Engineer: The target is a putative pterin-4-alpha-carbinolamine dehydratase from Limnohabitans.

Target sequence: MRAEKLNAAQIQEAVAKLDAWTLDTDTNTIEKTWTFDSFPTAMAFFAQAGALAERLDHHPEFLSTYTRMRVRLWTHDVNGLTHLDFELATAIDHLVATEFSQRVRSTEPPCA

Starting nanobody, numbered sequentially: QVQLQESGGGLVQAGGSLRLSCTTSGFTDIFYAISWFRQAPGEEREFVGEISRLIGLTRYADSVKGRFTISRDNAKNTFYLQMNSLKTEDTAVYYCARRRSNQDPDDYRDPGIPWGQGTQVTVSS

Computed backbone of the complex, before any changes:
Amino acid sequence: MRAEKLNAAQIQEAVAKLDAWTLDTDTNTIEKTWTFDSFPTAMAFFAQAGALAERLDHHPEFLSTYTRMRVRLWTHDVNGLTHLDFELATAIDHLVATEFSQRVRSTEPPCA
Amino acid sequence: QVQLQESGGGLVQAGGSLRLSCTTSGFTDIFYAISWFRQAPGEEREFVGEISRLIGLTRYADSVKGRFTISRDNAKNTFYLQMNSLKTEDTAVYYCARRRSNQDPDDYRDPGIPWGQGTQVTVSS
Repeated sequence: MRAEKLNAAQIQEAVAKLDAWTLDTDTNTIEKTWTFDSFPTAMAFFAQAGALAERLDHHPEFLSTYTRMRVRLWTHDVNGLTHLDFELATAIDHLVATEFSQRVRSTEPPCA
Repeated sequence: QVQLQESGGGLVQAGGSLRLSCTTSGFTDIFYAISWFRQAPGEEREFVGEISRLIGLTRYADSVKGRFTISRDNAKNTFYLQMNSLKTEDTAVYYCARRRSNQDPDDYRDPGIPWGQGTQVTVSS
């Protein structure tokens, strides 16, 4: 799949397949926040999620506050969402499920 | 070391159905799509469709939309091309290939992976 801007129907379908990612239609972004059980765990998550981003050559916005990590995705070149955003989101969800499942305290959607 | 193997071809009457399989091995990356191509005698290979491994996003050539469906079974490292409502013009050797998720959109396959033998589909009238 090529990095073409997805239409609204494609985005709705893709978001529905993710685990608790929030779509912001005003900014054409998706995001998710995790609270981990410790700061070292949050840093380990950041390093491994960053490695996934590097493998895909598609890099999210990370926001770290102590044990909280927010990941926010969009494709700047098209000012919107592409398959790359959803592939990385899916890979990150899988990373958490396989490597961090017992170390997550909560997931919090952003305040609307 | 990276390999793709096509199977499932055969002879079928027009209007019939076949399912092709593409079994993959040696892949170390998760960010890719499997694409299907076909080549009739004397013609160039043409893109048929693809599916992303990770998110299941598909796209199809106009000539097969509504008749062909691509699916995957990630646990078996196998991808399927379900061909329905077959026409005589669908007669070709069918190939599968890998396209990396971040490849140029004008490339339908990774050129570093050689074509396999393909699987022959023959649609009789």

All structures and binding effects are computational predictions, not measurements.

The first trial changes the binder's aspartate 29 to tyrosine and serine 101 to glycine. What happens?

Analyst: The pair is predicted to weaken binding greatly. Asp29 in CDR1 forms a salt bridge with target Arg55, while Ser101 in CDR3 hydrogen-bonds to target Glu87 and, through its backbone, His83. The variant has no reliable pose, but losing the charge and hydroxyl plausibly hurts.

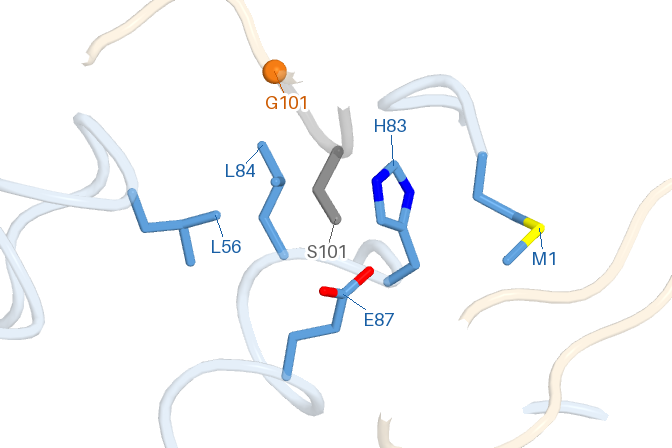
Serine 101 to glycine, overlaid on the earlier pose, with the old side chain gray, the new orange, and target residues including His83 and Glu87 blue. The close-ups each come from a single predicted structure, whose polar contacts are dashed; only those that persist from model to model count as bonds in the text.

Engineer: What about phenylalanine 31 to tyrosine, leucine 57 to isoleucine and arginine 99 to threonine?

Analyst: That is predicted to bind far worse. Phe31 in CDR1 lies against target Arg55, Leu56, Glu87 and Ala91, where an added hydroxyl may be hard to bury. The new contacts are uncertain.

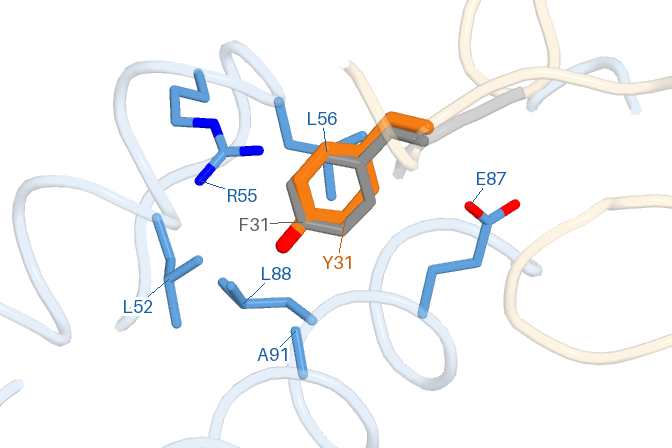
Phenylalanine 31 to tyrosine, overlaid on the earlier pose near target Leu56 and Ala91.

Engineer: And arginine 53 to lysine, leucine 57 to phenylalanine and tyrosine 108 to tryptophan?

Analyst: This outperforms the start in silico and becomes the best design so far. In CDR2, Leu57 only grazes target His83, whereas Phe57 packs against target Leu6, Ala14 and His83. Binder Ile55 also gains target Thr90. The larger ring probably fills space better, though it isn't tested alone. Positions 53 and 108 make no steady contact before or after.

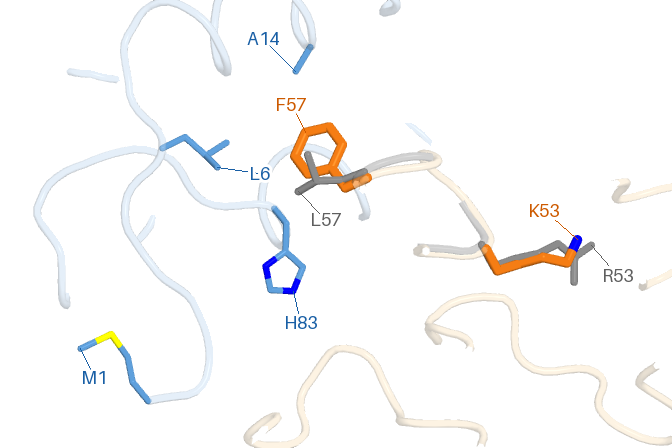
Leucine 57 to phenylalanine and arginine 53 to lysine, with target Leu6, Ala14 and His83.

Engineer: From there, leucine 54 to serine, serine 101 to aspartate and proline 105 to arginine?

Analyst: These are predicted to be very damaging, leaving no dependable pose. Leu54 in CDR2 covers target Glu87, Thr90 and Ala91. Serine offers less nonpolar surface, and binder Asp101 could repel that same glutamate.

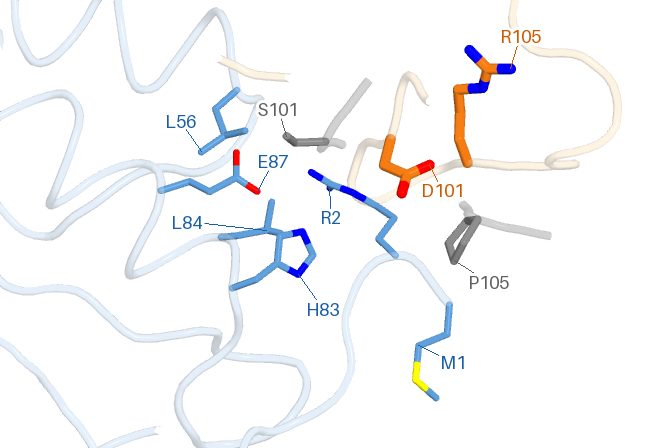
Serine 101 to aspartate and proline 105 to arginine, overlaid on the earlier pose near target Arg2 and Glu87.

Engineer: How about phenylalanine 31 to tryptophan, leucine 54 to asparagine, isoleucine 55 to leucine and aspartate 104 to proline?

Analyst: The variant underperforms badly in silico and cannot be placed confidently. Three side chains that fit against the target's helices change together, and proline probably sacrifices Asp104's hydrogen bond to the target's Met1 backbone.

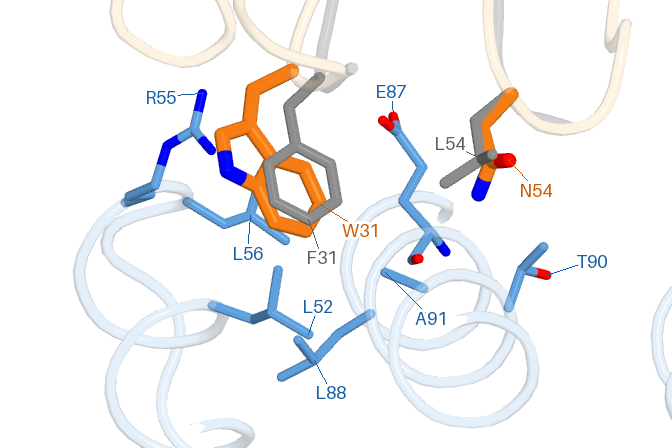
Phenylalanine 31 to tryptophan and leucine 54 to asparagine, overlaid on the earlier pose near target Glu87 and Ala91.

Engineer: Isoleucine 30 to leucine with asparagine 102 to aspartate?

Analyst: That is predicted to bind worse. Binder position 30 stays peripheral. Asp102 keeps Asn102's backbone hydrogen bond to target Arg2, but loses packing against target Leu56 and sits near target Asp57, suggesting charge repulsion.

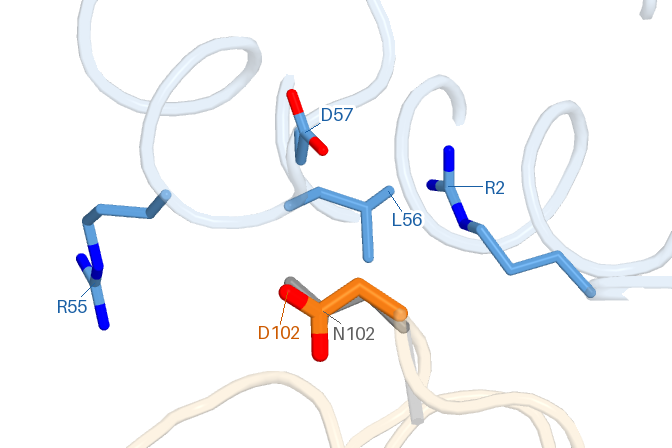
Asparagine 102 to aspartate, with target Arg2, Leu56 and Asp57.

Engineer: What of threonine 28 to tryptophan, phenylalanine 31 to alanine, asparagine 102 to tyrosine and aspartate 104 to phenylalanine?

Analyst: They are predicted to weaken binding sharply. The pose is uncertain, but alanine would vacate much of Phe31's space, while two polar CDR3 residues become bulky rings.

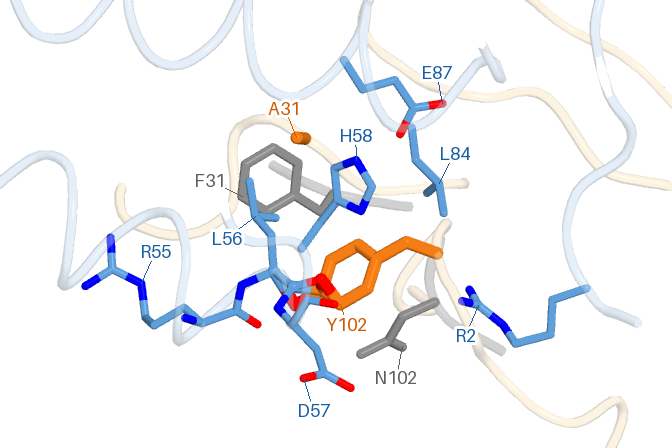
Asparagine 102 to tyrosine and phenylalanine 31 to alanine, with target Leu56, Asp57 and Glu87.

Engineer: Aspartate 29 to tyrosine, aspartate 104 to leucine and proline 105 to alanine?

Analyst: This is predicted to bind much worse. Tyr29 packs against target Arg55 and hydrogen-bonds to its backbone, but the salt bridge is gone. Leu104 trades the hydrogen bond to target Met1 for packing against target Arg2, and Ala105 loses proline's faint contacts. Binder Phe31 and Asn102 lose contacts too. The new packing apparently cannot compensate.

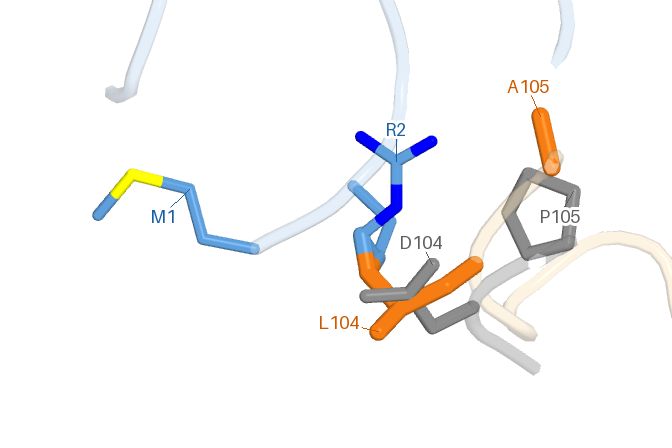
Aspartate 104 to leucine and proline 105 to alanine, with target Met1 and Arg2.

Engineer: And phenylalanine 31 to tyrosine, leucine 54 to phenylalanine, isoleucine 55 to valine and aspartate 104 to glycine?

Analyst: The set is predicted to be highly damaging, with no trustworthy pose. Binder Ile55 rests on target His83, Phe86, Glu87 and Thr90. Valine may fall short there, though any of the edits could contribute.

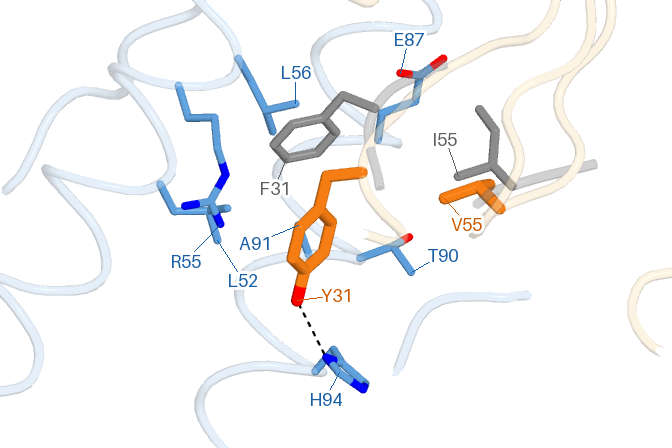
Phenylalanine 31 to tyrosine and isoleucine 55 to valine, with target Leu56, Glu87 and Thr90.

Engineer: What follows from phenylalanine 31 to tyrosine, phenylalanine 57 to valine and serine 101 to arginine?

Analyst: It underperforms heavily in silico. Its contacts are unresolved, but valine lacks Phe57's reach, and arginine may crowd the spot where Ser101 meets target Glu87.

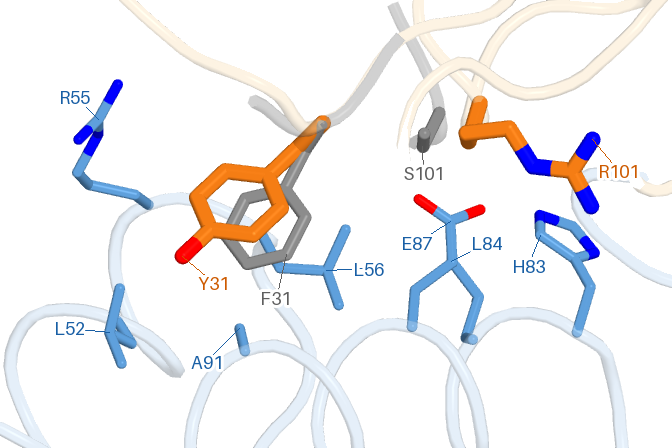
Phenylalanine 31 to tyrosine and serine 101 to arginine, overlaid on the earlier pose near target Leu56 and Glu87.

Engineer: Isoleucine 55 to tryptophan, serine 101 to arginine and asparagine 102 to serine?

Analyst: These are predicted to weaken binding severely, and no clear pose emerges. Binder Ile55 and Ser101 both meet target His83 and Glu87, so two large replacements may overfill that area.

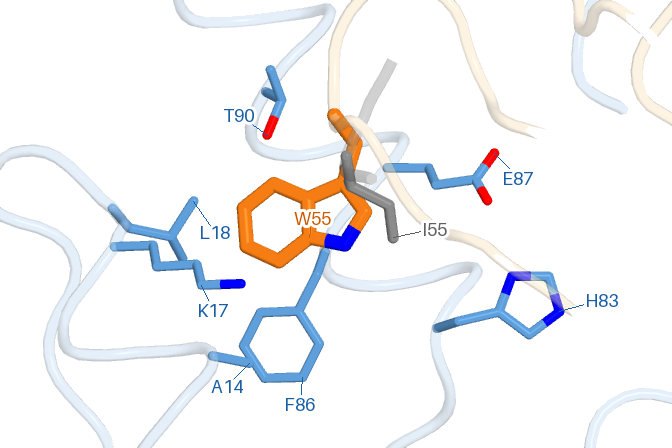
Isoleucine 55 to tryptophan, with target His83, Phe86 and Glu87.

Engineer: How do phenylalanine 31 to valine and leucine 54 to glycine fare?

Analyst: The variant is predicted to bind far worse and has no settled placement. Both original side chains cover target Glu87 and Ala91, so shrinking them probably strips away shared packing.

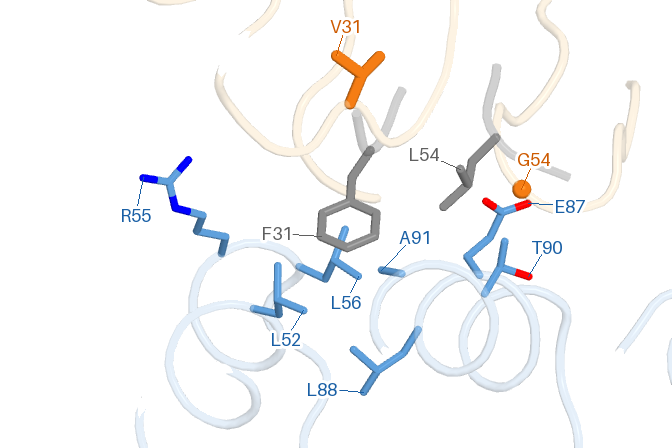
Phenylalanine 31 to valine and leucine 54 to glycine, with target Glu87 and Ala91.

Engineer: Aspartate 29 to phenylalanine, phenylalanine 57 to arginine, asparagine 102 to phenylalanine and aspartate 104 to tyrosine?

Analyst: Together they are predicted to be very damaging. The pose is unreliable, but phenylalanine cannot form the salt bridge to target Arg55, and arginine would bring charge toward nonpolar target Leu6 and Ala14.

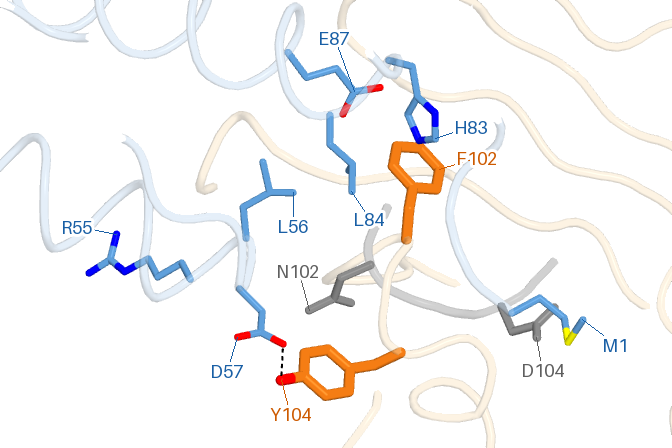
Asparagine 102 to phenylalanine and aspartate 104 to tyrosine, with target Met1, Leu56 and Asp57.

Engineer: What about phenylalanine 31 to serine, isoleucine 55 to valine and serine 101 to aspartate?

Analyst: That underperforms by a wide margin in silico, without a convincing pose. Two hydrophobic side chains shrink, and an acid replaces the hydroxyl facing target Glu87, all plausible costs.

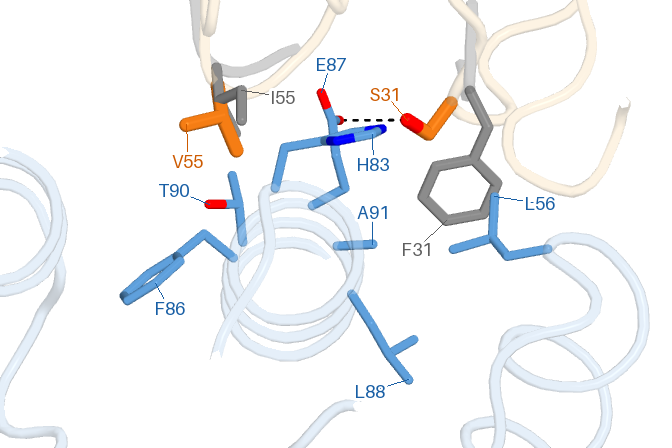
Isoleucine 55 to valine and phenylalanine 31 to serine, with target Leu56, Phe86 and Glu87.

Engineer: Phenylalanine 31 to tyrosine with isoleucine 55 to tryptophan?

Analyst: The pair is predicted to weaken binding greatly. The new contacts are unclear, but both original residues already fit against the target's helices, perhaps leaving little spare room.

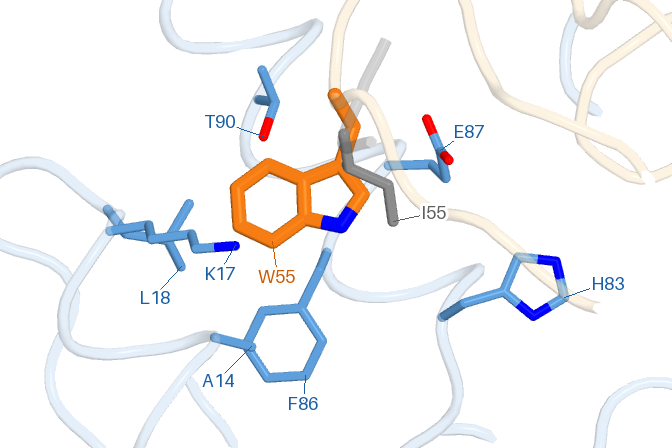
Isoleucine 55 to tryptophan, with target Ala14, Phe86 and Thr90.

Engineer: And isoleucine 30 to tryptophan with phenylalanine 57 to aspartate?

Analyst: This is predicted to bind much worse, with its placement in doubt. Ile30 only brushes the target, so the likelier cost is swapping Phe57's ring for a charge beside target Leu6 and Ala14, although tryptophan could also interfere.

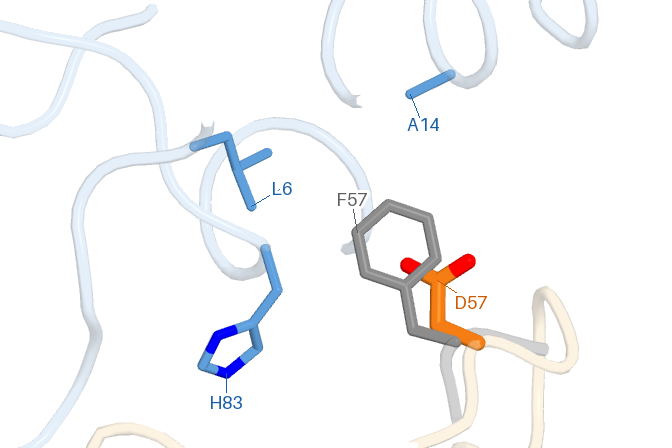
Phenylalanine 57 to aspartate, overlaid on the earlier pose near target Leu6, Ala14 and His83.

Engineer: Tyrosine 32 to phenylalanine, alanine 33 to arginine, serine 52 to threonine and arginine 99 to methionine?

Analyst: The combination is predicted to be advantageous and becomes the best design so far. Thr52 packs against target Glu87, where serine had no steady contact, and Arg33 now skims target His83. Phe32 loses tyrosine's light touch on target Glu87, and position 99 has no steady partner either way. Binder Asn102 shifts from target Arg2 and Leu56 to target Leu84 and the Asp57 backbone. No single edit can take the credit.

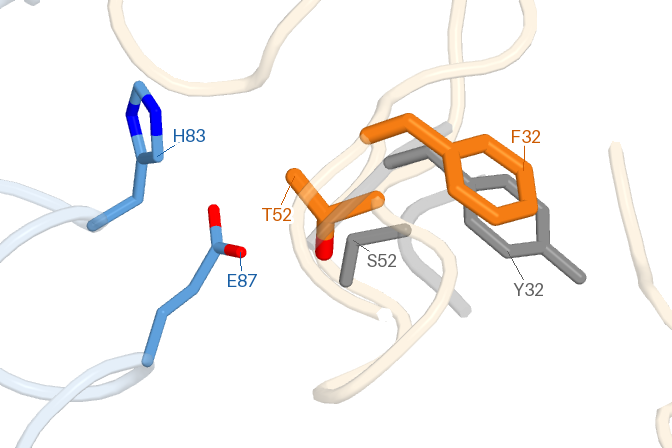
Serine 52 to threonine and tyrosine 32 to phenylalanine, with target His83 and Glu87.

Engineer: On that design, aspartate 29 to tyrosine, phenylalanine 31 to tyrosine, leucine 54 to valine and asparagine 102 to valine?

Analyst: They are predicted to be severely damaging, giving no credible pose. The salt bridge to target Arg55 becomes impossible, two packing residues change, and valine cannot reproduce Asn102's side-chain hydrogen bond.

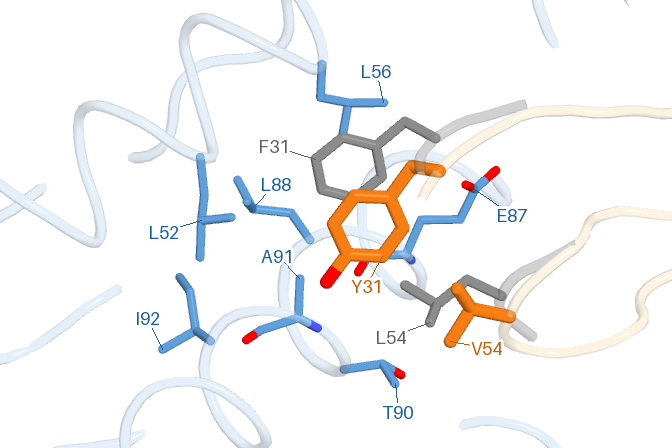
Phenylalanine 31 to tyrosine and leucine 54 to valine, overlaid on the earlier pose near target Glu87 and Ala91.

Engineer: What about arginine 33 to alanine and threonine 52 to serine?

Analyst: These reversions are predicted to strengthen binding, and both are kept. Ser52 hydrogen-bonds to target Glu87 where threonine only packed, and Ala33 grazes target Met1 instead of His83. Binder Glu50 gains packing against target Met1 and a hydrogen bond to the target's Arg2 backbone. These gains may outweigh binder Arg59 approaching the like-charged Arg2.

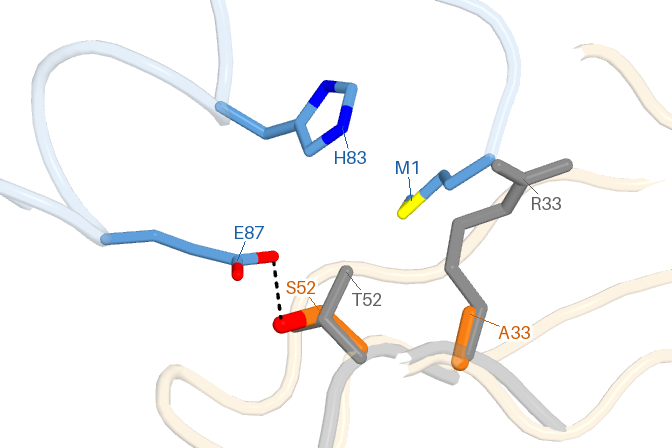
Threonine 52 to serine and arginine 33 to alanine, with target Met1, His83 and Glu87.

Engineer: Which design is best overall?

Analyst: That one, which is predicted to bind far better than the start: QVQLQESGGGLVQAGGSLRLSCTTSGFTDIFFAISWFRQAPGEEREFVGEISKLIGFTRYADSVKGRFTISRDNAKNTFYLQMNSLKTEDTAVYYCARMRSNQDPDDWRDPGIPWGQGTQVTVSS

It carries tyrosine 32 to phenylalanine, arginine 53 to lysine, leucine 57 to phenylalanine, arginine 99 to methionine and tyrosine 108 to tryptophan. Of these, only Phe57 steadily touches the target, so direct contacts don't explain the joint predicted benefit of Phe32 and Met99.

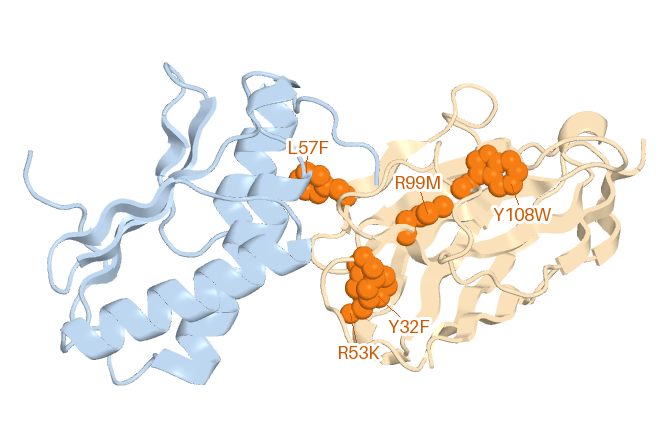
The final complex, with the target pale blue, the binder pale orange and side chains that differ from the start as orange spheres.

Engineer: So what does this target want from a binder?

Analyst: The predictions favor well-fitted hydrophobic side chains against its helices: phenylalanine at binder positions 31 and 57, leucine at 54 and isoleucine at 55. Around them, they favor an acid at 29 for target Arg55 and small hydroxyls at 52 and 101 for target Glu87. CDR3 holds target Met1 through backbone hydrogen bonds, while its Asp104 and Asp106 pair with target Arg2.

They disfavor reshaping binder positions 31, 54 and 55, small or charged residues at 57, aromatics at 29, and acids at 101 or 102 near target Glu87 and Asp57. Because every trial combines edits, these individual preferences remain inferences.